# Nanobody substitutions against BB_0367

The binder covers a patch of strands on its target, the putative phosphotransferase enzyme IIB component BB_0367 from Borreliaceae. The patch offers isoleucine and valine side chains and exposed backbone, bordered by hydrophobic loop residues and charged helical ones.

Target sequence: MADLEKINKIKVAEHIVECFGGIKNIKNIDKDLTRIKILVDSNSLVKRDDLTKNDNIIGTIKSNELTEVVINFEIIEDVYNKILYMMNEQKQ

Starting nanobody (VHH): QLQLVESGGGLVQAGGSMRLSCAASGSVSGYLMGWHRQAPGKQRELVAAIYRGGTGSDDSVKGRFTISRDNTKNTVYLQMNSLKVEDTAVYYCARLGGGPNAALYWGQGTQVTVSS

Folding the sequences together gives this model.
Amino acid sequence: MADLEKINKIKVAEHIVECFGGIKNIKNIDKDLTRIKILVDSNSLVKRDDLTKNDNIIGTIKSNELTEVVINFEIIEDVYNKILYMMNEQKQ
Amino acid sequence: QLQLVESGGGLVQAGGSMRLSCAASGSVSGYLMGWHRQAPGKQRELVAAIYRGGTGSDDSVKGRFTISRDNTKNTVYLQMNSLKVEDTAVYYCARLGGGPNAALYWGQGTQVTVSS
């Protein structure tokens, strides 16, 4: 059960990264209680319609240079940390 | 058109309590509802949210603020206890629409002023 939950959260993080045009397109991320806020190099690569195809993603909000992903309370911290980890891996 | 009307704000002494209400012209059940606040010179920030069976609050207010709702009255509440001067702000009720082009519906806001 724990392994399946980690795999599911990894798949959510990978889904977000893919829909944002891949890890190289992501400049910065931040979060609050309900949203992961993602700054990208190219907004034309962001596929918002595809984002909401994952049941854990409630919606998206575009605000100037940021796209905000509204996500399930239960997993937001883990998903955020997984994306950060992927970003740090790319820097190497 | 969804309308959100906040009430219950005002002046309160530090250490006091206050309850805000947000009356909606439509259903609040099944939606992500939230309370945001904006202090002078600061950005609007989410302080508490409720979605289906779960609630959450920002670390700055955790243990002090509790969000709840009454689906039969289409009303969302924010119970604020142990108020601090730092909690002084305009408080806004919001509802998030779902989907890839989600919109936040905002109320007009209600002023909360905490005096020392």
């Amino acid at each position: 059960m724990a392994d399946l939950e980690k795999i599911n959260k990894i798949k959510v993080a990978e889904h977000i990264v893919e829909c944002f045009g891949g890890i190289k397109n992501i400049k910065n991320i931040d979060k609050d209680l309900t949203r992961i806020k993602i700054l990208v190099d190219s907004n034309s690569l962001v596929k918002r319609d595809d984002l909401t195809k994952n049941d854990n993603i409630i919606g998206t909000i575009k605000s100037n240079e940021l796209t905000e992903v509204v996500i399930n309370f239960e997993i937001i911290e883990d998903v955020y940390n997984k994306i950060l980890y992927m970003m740090n891996e790319q820097k190497q | 058109q969804l309308q959100l009307v906040e009430s219950g704000g005002g002046l309160v002494q530090a250490g006091g309590s206050m309850r805000l209400s947000c009356a909606a012209s439509g259903s609040v059940s099944g939606y992500l509802m939230g309370w945001h606040r904006q202090a002078p010179g600061k950005q609007r920030e989410l302080v508490a949210a409720i979605y289906r069976g779960g609630t959450g609050s920002d670390d700055s207010v955790k243990g002090r603020f509790t969000i709840s709702r009454d689906n039969t009255k289409n009303t969302v509440y924010l119970q604020m206890n142990s108020l601090k001067v730092e909690d002084t702000a305009v408080y806004y009720c919001a509802r998030l629409g779902g989907g890839p082009n989600a919109a936040l519906y905002w109320g007009q806001g209600t002023q909360v002023t905490v005096s020392s």

Every structure and binding outcome here comes from computation, not experiment. Numbering is sequential along each chain, rather than following an antibody scheme. Each design is built on and compared with the current lead, initially the starting nanobody.

## Design 1: T55S + G99T + N101D

When introduced into this binder, T55S + G99T + N101D is predicted to impair binding. In the lead's CDR3, Gly99 hydrogen-bonds backbone to backbone with target Ile58 and Thr60, and Asn101 bonds to target Arg48. Thr55 in CDR2 only grazes target Phe73. A branched threonine may disturb the backbone pairing, but the variant cannot be placed reliably.

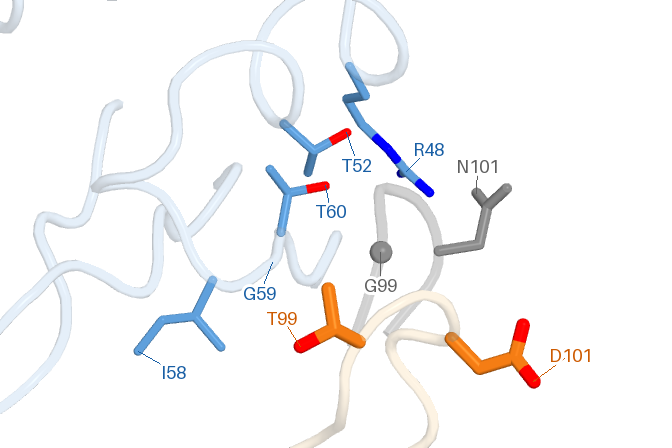
G99T + N101D laid onto the lead's pose near target Arg48, Ile58 and Thr60, with old side chains gray, new ones orange and target residues blue. The close-ups each come from a single predicted structure, whose polar contacts are dashed; the text counts only contacts that most of the models share.

## Design 2: A49W + G56M

For A49W + G56M, the predicted call is greatly reduced binding. In CDR2, Ala49 rests against target Phe73, while Gly56 skims target Leu33 and Phe73. Tryptophan may be too large for the alanine's place, although the variant's binding geometry is uncertain.

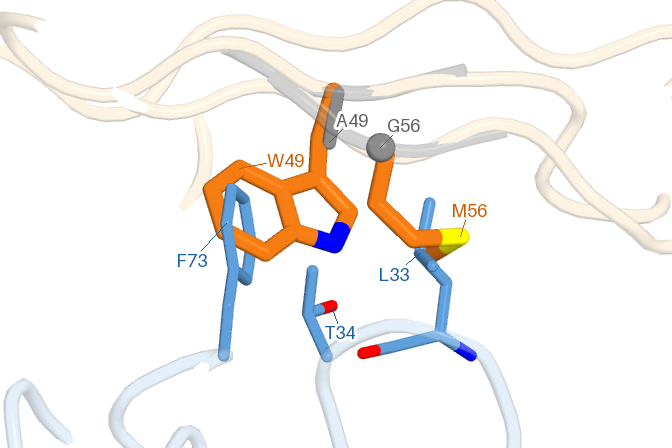
A49W + G56M laid onto the lead's pose beside target Leu33, Thr34 and Phe73.

## Design 3: G54Y + G98M + A102T

One would expect G54Y + G98M + A102T to bind more weakly than the current lead. Binder Gly54 and Gly98 lightly touch target Phe73 and Ile58, respectively, and binder Ala102 pairs with the backbone of target Thr60. Threonine could hinder that pairing, but without a dependable model the cause remains open.

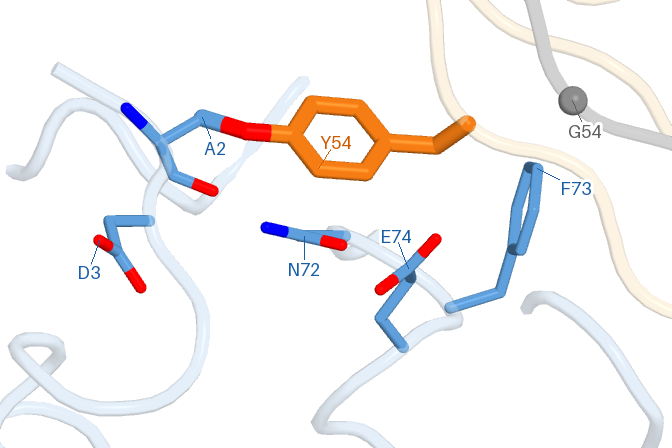
G54Y near target Asn72, Phe73 and Glu74.

## Design 4: G98F + G99S + P100S

G98F + G99S + P100S versus the current lead: the predicted advantage goes to the lead. Binder Pro100 lies against target Arg48 and Asp49, and its backbone bonds to target Arg48 and Thr60. Replacing both it and the preceding glycines plausibly changes the shape of CDR3, though the new contacts cannot be assigned.

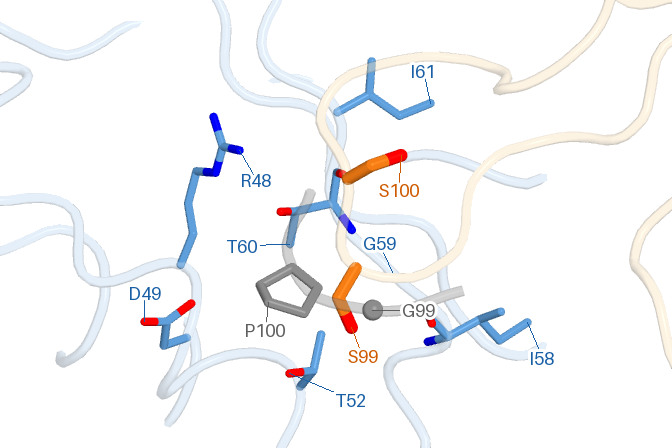
P100S + G99S laid onto the lead's pose near target Arg48, Asp49, Ile58 and Thr60.

## Design 5: Y51F + G54P

The binder is altered by Y51F + G54P, and its predicted grip loosens. Binder Tyr51 sits against target Ile58 and Phe73. Phenylalanine removes its hydroxyl, while proline restricts the CDR2 backbone. Either could matter, and no trustworthy pose distinguishes them.

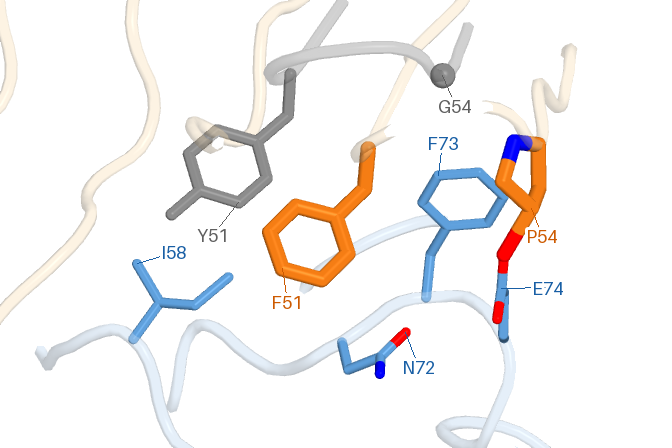
Y51F + G54P near target Ile58 and Phe73.

## Design 6: G54W + N101Y

Introducing G54W + N101Y has essentially no effect on predicted binding. Binder Trp54 reaches target Asn56, Ile58 and Asn72, where glycine only brushed Phe73. Binder Tyr101 exchanges the hydrogen bond to target Arg48 for one to Asp49 and lies against both. The added contacts bring no net gain, so the starting nanobody remains the lead.

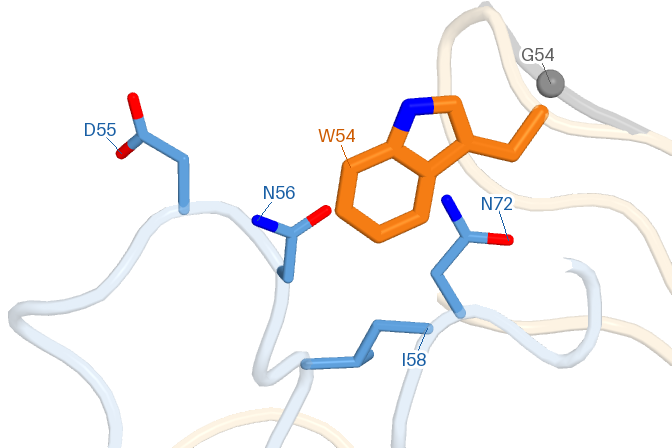
G54W near target Asn56, Ile58 and Asn72, with the old binder laid onto the new pose.

## Design 7: G54S + G56R + G98Q

For G54S + G56R + G98Q, the predicted call is enhanced binding. Glycines that hardly reached the target give way to side chains that engage it. Binder Ser54 meets target Phe73 and hydrogen-bonds to Glu74. Binder Arg56 lies along target Leu33 and Phe73 and bonds to the latter's backbone. Binder Gln98 covers target Ile58, and binder Asp58 now meets target Leu33.

Filling these gaps probably helps, although no single substitution can be credited. This design becomes the lead.

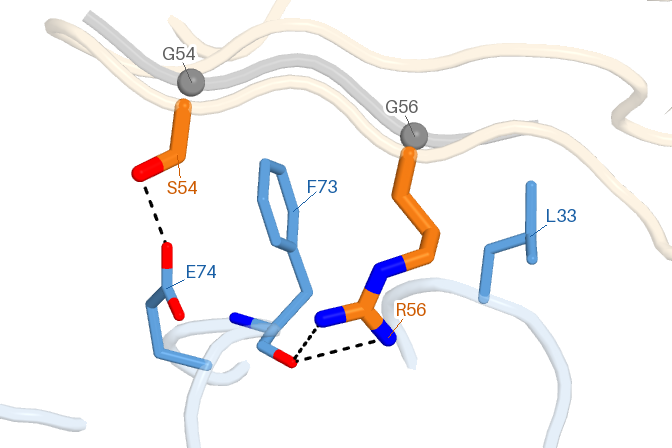
G56R + G54S beside target Leu33, Phe73 and Glu74.

## Design 8: T55S + S57Y + G99S

One would expect T55S + S57Y + G99S to bind far more weakly than the current lead. Binder Thr55 and Ser57 are marginal to the interface, whereas Gly99 pairs with the target backbone. Losing that glycine is again a suspect, but the variant has no reliable placement.

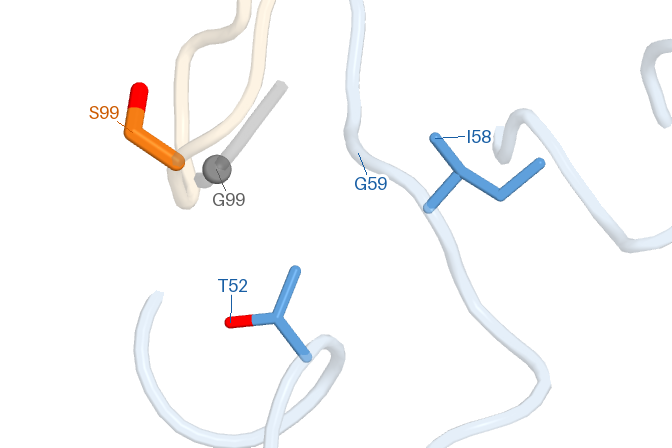
G99S near target Thr52, Ile58 and Gly59.

## Design 9: L32I + I50L + S57E

L32I + I50L + S57E versus the current lead: a predicted tie. In CDR1, Ile32 keeps leucine's contact with target Thr34 and adds Ile58, while binder positions 50 and 57 stay peripheral. Binder Leu96 gains target Arg35, but binder Arg56 loses its backbone bond and, like Asp58, its packing against target Leu33. These shifts may cancel, and the lead stays.

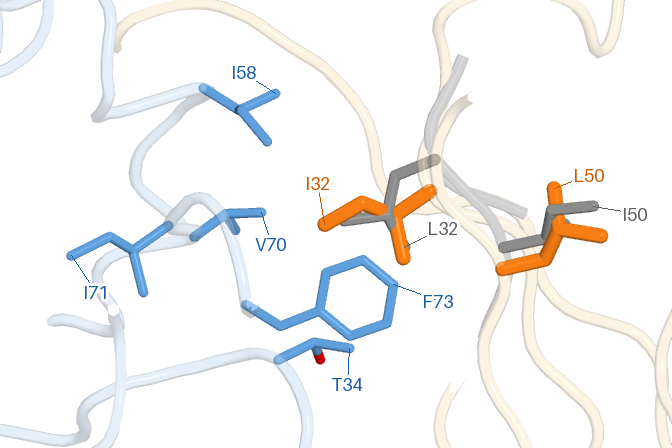
L32I + I50L near target Thr34, Ile58 and Phe73.

## Design 10: N101Y + A102G

The binder is altered by N101Y + A102G, and its predicted grip tightens. In this lead, Asn101 only skims target Arg48 and Thr60. Tyrosine spreads its ring against target Arg48 and Asp49 and hydrogen-bonds to Asp49, while binder Gly102 preserves the pairing with target Thr60.

Binder His36 and Leu96 also engage target Arg35, though some contacts lapse, including binder Ser54's bond to target Glu74. Since N101Y was part of a tie in design 6, its value may depend on the accompanying residues. Both substitutions are carried forward.

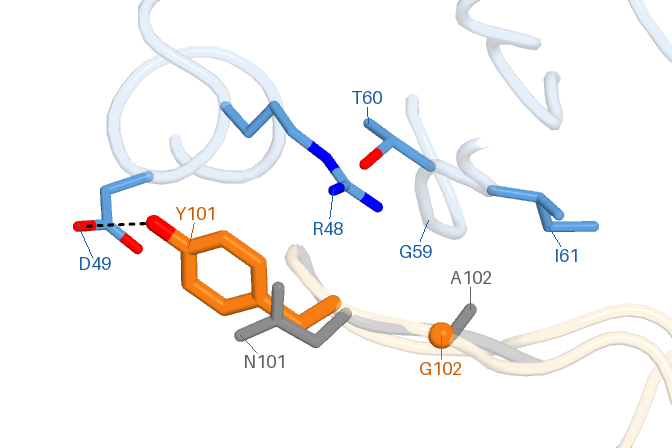
N101Y + A102G beside target Arg48, Asp49 and Thr60.

## Design 11: G99K + P100E + Y101Q

When introduced into the current lead, G99K + P100E + Y101Q is predicted to impair binding severely. The replaced stretch hydrogen-bonds to target Arg48, Asp49, Ile58 and Thr60. Long polar side chains probably cannot preserve its shape, though the variant's own contacts are unresolved.

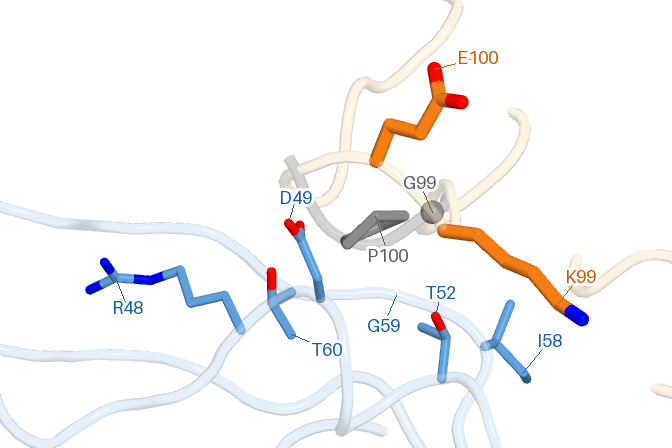
G99K + P100E near target Arg48, Thr52, Ile58 and Thr60.

## Design 12: S54G + Y101N

For S54G + Y101N, the predicted call is reduced binding. Binder position 54 largely loses target Phe73, and Asn101 offers a hydrogen bond to target Arg48 in place of tyrosine's broader contact. Binder His36 and Leu96 also release target Arg35. This supports keeping serine and tyrosine, without separating their contributions.

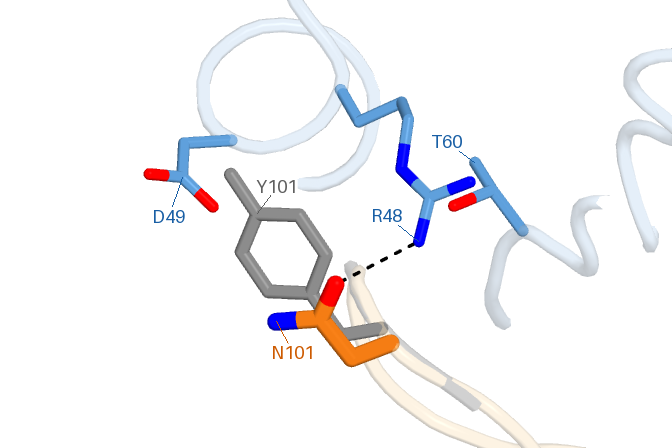
Y101N near target Arg48, Asp49 and Thr60.

## Design 13: A103Y + L104M

One would expect A103Y + L104M to bind more tightly than the current lead. Binder Met104 rests on target Ile61, as leucine did, and binder position 103 has no consistent target contact before or after. The contacts do not explain the gain. Both substitutions join the lead.

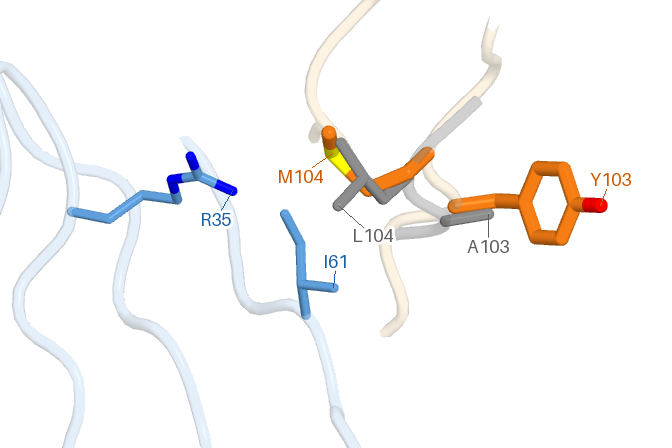
L104M + A103Y with target Arg35 and Ile61.

## Design 14: L96N + G102E

L96N + G102E versus the current lead: a large predicted advantage to the lead. Binder Asn96 scarcely reaches target Arg35, where leucine packed, and binder Glu102 loses the backbone pairing with target Thr60. Binder His36 and Gln98 lose contacts too, despite gains at Leu32 and Ser54. Polarity at 96 and charged bulk at 102 may both unsettle CDR3.

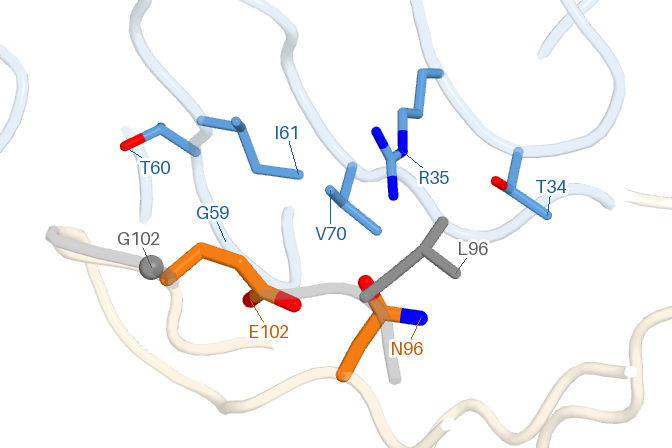
G102E + L96N near target Arg35, Thr60 and Val70.

## Design 15: A49W + G97I

The binder is altered by A49W + G97I, and its predicted grip loosens sharply. Binder Trp49 retains target Phe73 and reaches Thr34, but binder Leu32 loses that threonine. Binder Ile97 lacks even glycine's light contact with target Gly59, Ile61 and Val70, and target Arg35 loses binder His36 and Leu96. The added bulk appears to displace neighbours.

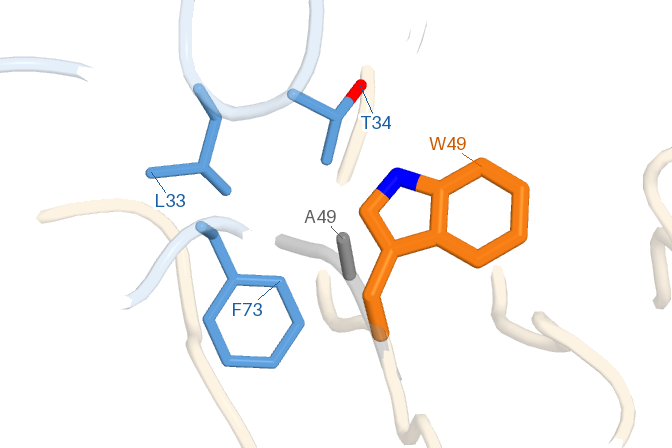
A49W beside target Leu33, Thr34 and Phe73.

## Design 16: R56K + L96I + Q98M

Introducing R56K + L96I + Q98M improves predicted binding. In this lead, Arg56 contacts target Phe73 and forms a salt bridge with Glu74. Lysine gives up the bridge, lies along target Leu33 and Phe73, and bonds to the Phe73 backbone. Binder position 96 shifts from target Arg35 to Val70, and binder Met98 keeps the contact with target Ile58. Better hydrophobic matching may explain the gain, and all three are kept.

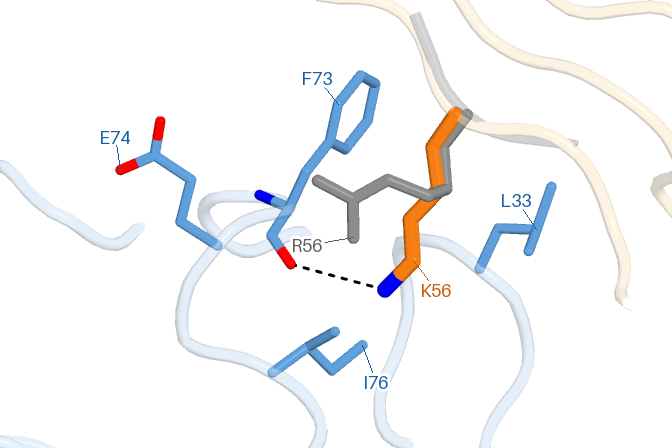
R56K beside target Leu33, Phe73 and Glu74.

## The resulting nanobody

Design 16 ranks best overall, with far better predicted binding than the start. It carries G54S + G56K + L96I + G98M + N101Y + A102G + A103Y + L104M.

Final sequence: QLQLVESGGGLVQAGGSMRLSCAASGSVSGYLMGWHRQAPGKQRELVAAIYRGSTKSDDSVKGRFTISRDNTKNTVYLQMNSLKVEDTAVYYCARIGMGPYGYMYWGQGTQVTVSS

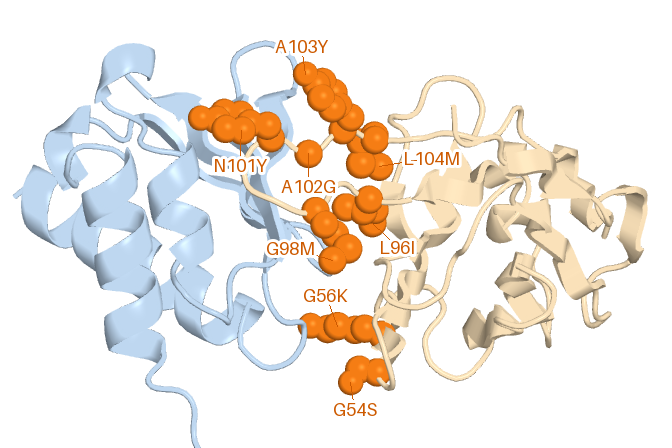
The final complex, with the target pale blue, the binder pale orange and side chains that differ from the start as orange spheres.

## What the target wants

The predictions favor a CDR3 whose backbone bonds to target Ile58 and Thr60 through binder Gly99, Pro100 and Gly102, with Tyr101 against the target's helical Arg48 and Asp49. Hydrophobic side chains at binder positions 96, 98 and 104 cover target Val70, Ile58 and Ile61, respectively.

Around target Phe73, the favored binder has Leu32, a small Ala49, aromatic Tyr51, Ser54 and a long, hydrogen-bond-donating side chain at 56. Framework His36 and Leu46 add contacts with target Arg35 and Leu33.

The predictions disfavor every design that replaces binder Gly99 or Pro100, puts tryptophan at 49, enlarges 97 or 102, or makes 96 polar. Each of these comes bundled with other substitutions, so its individual cost is an inference.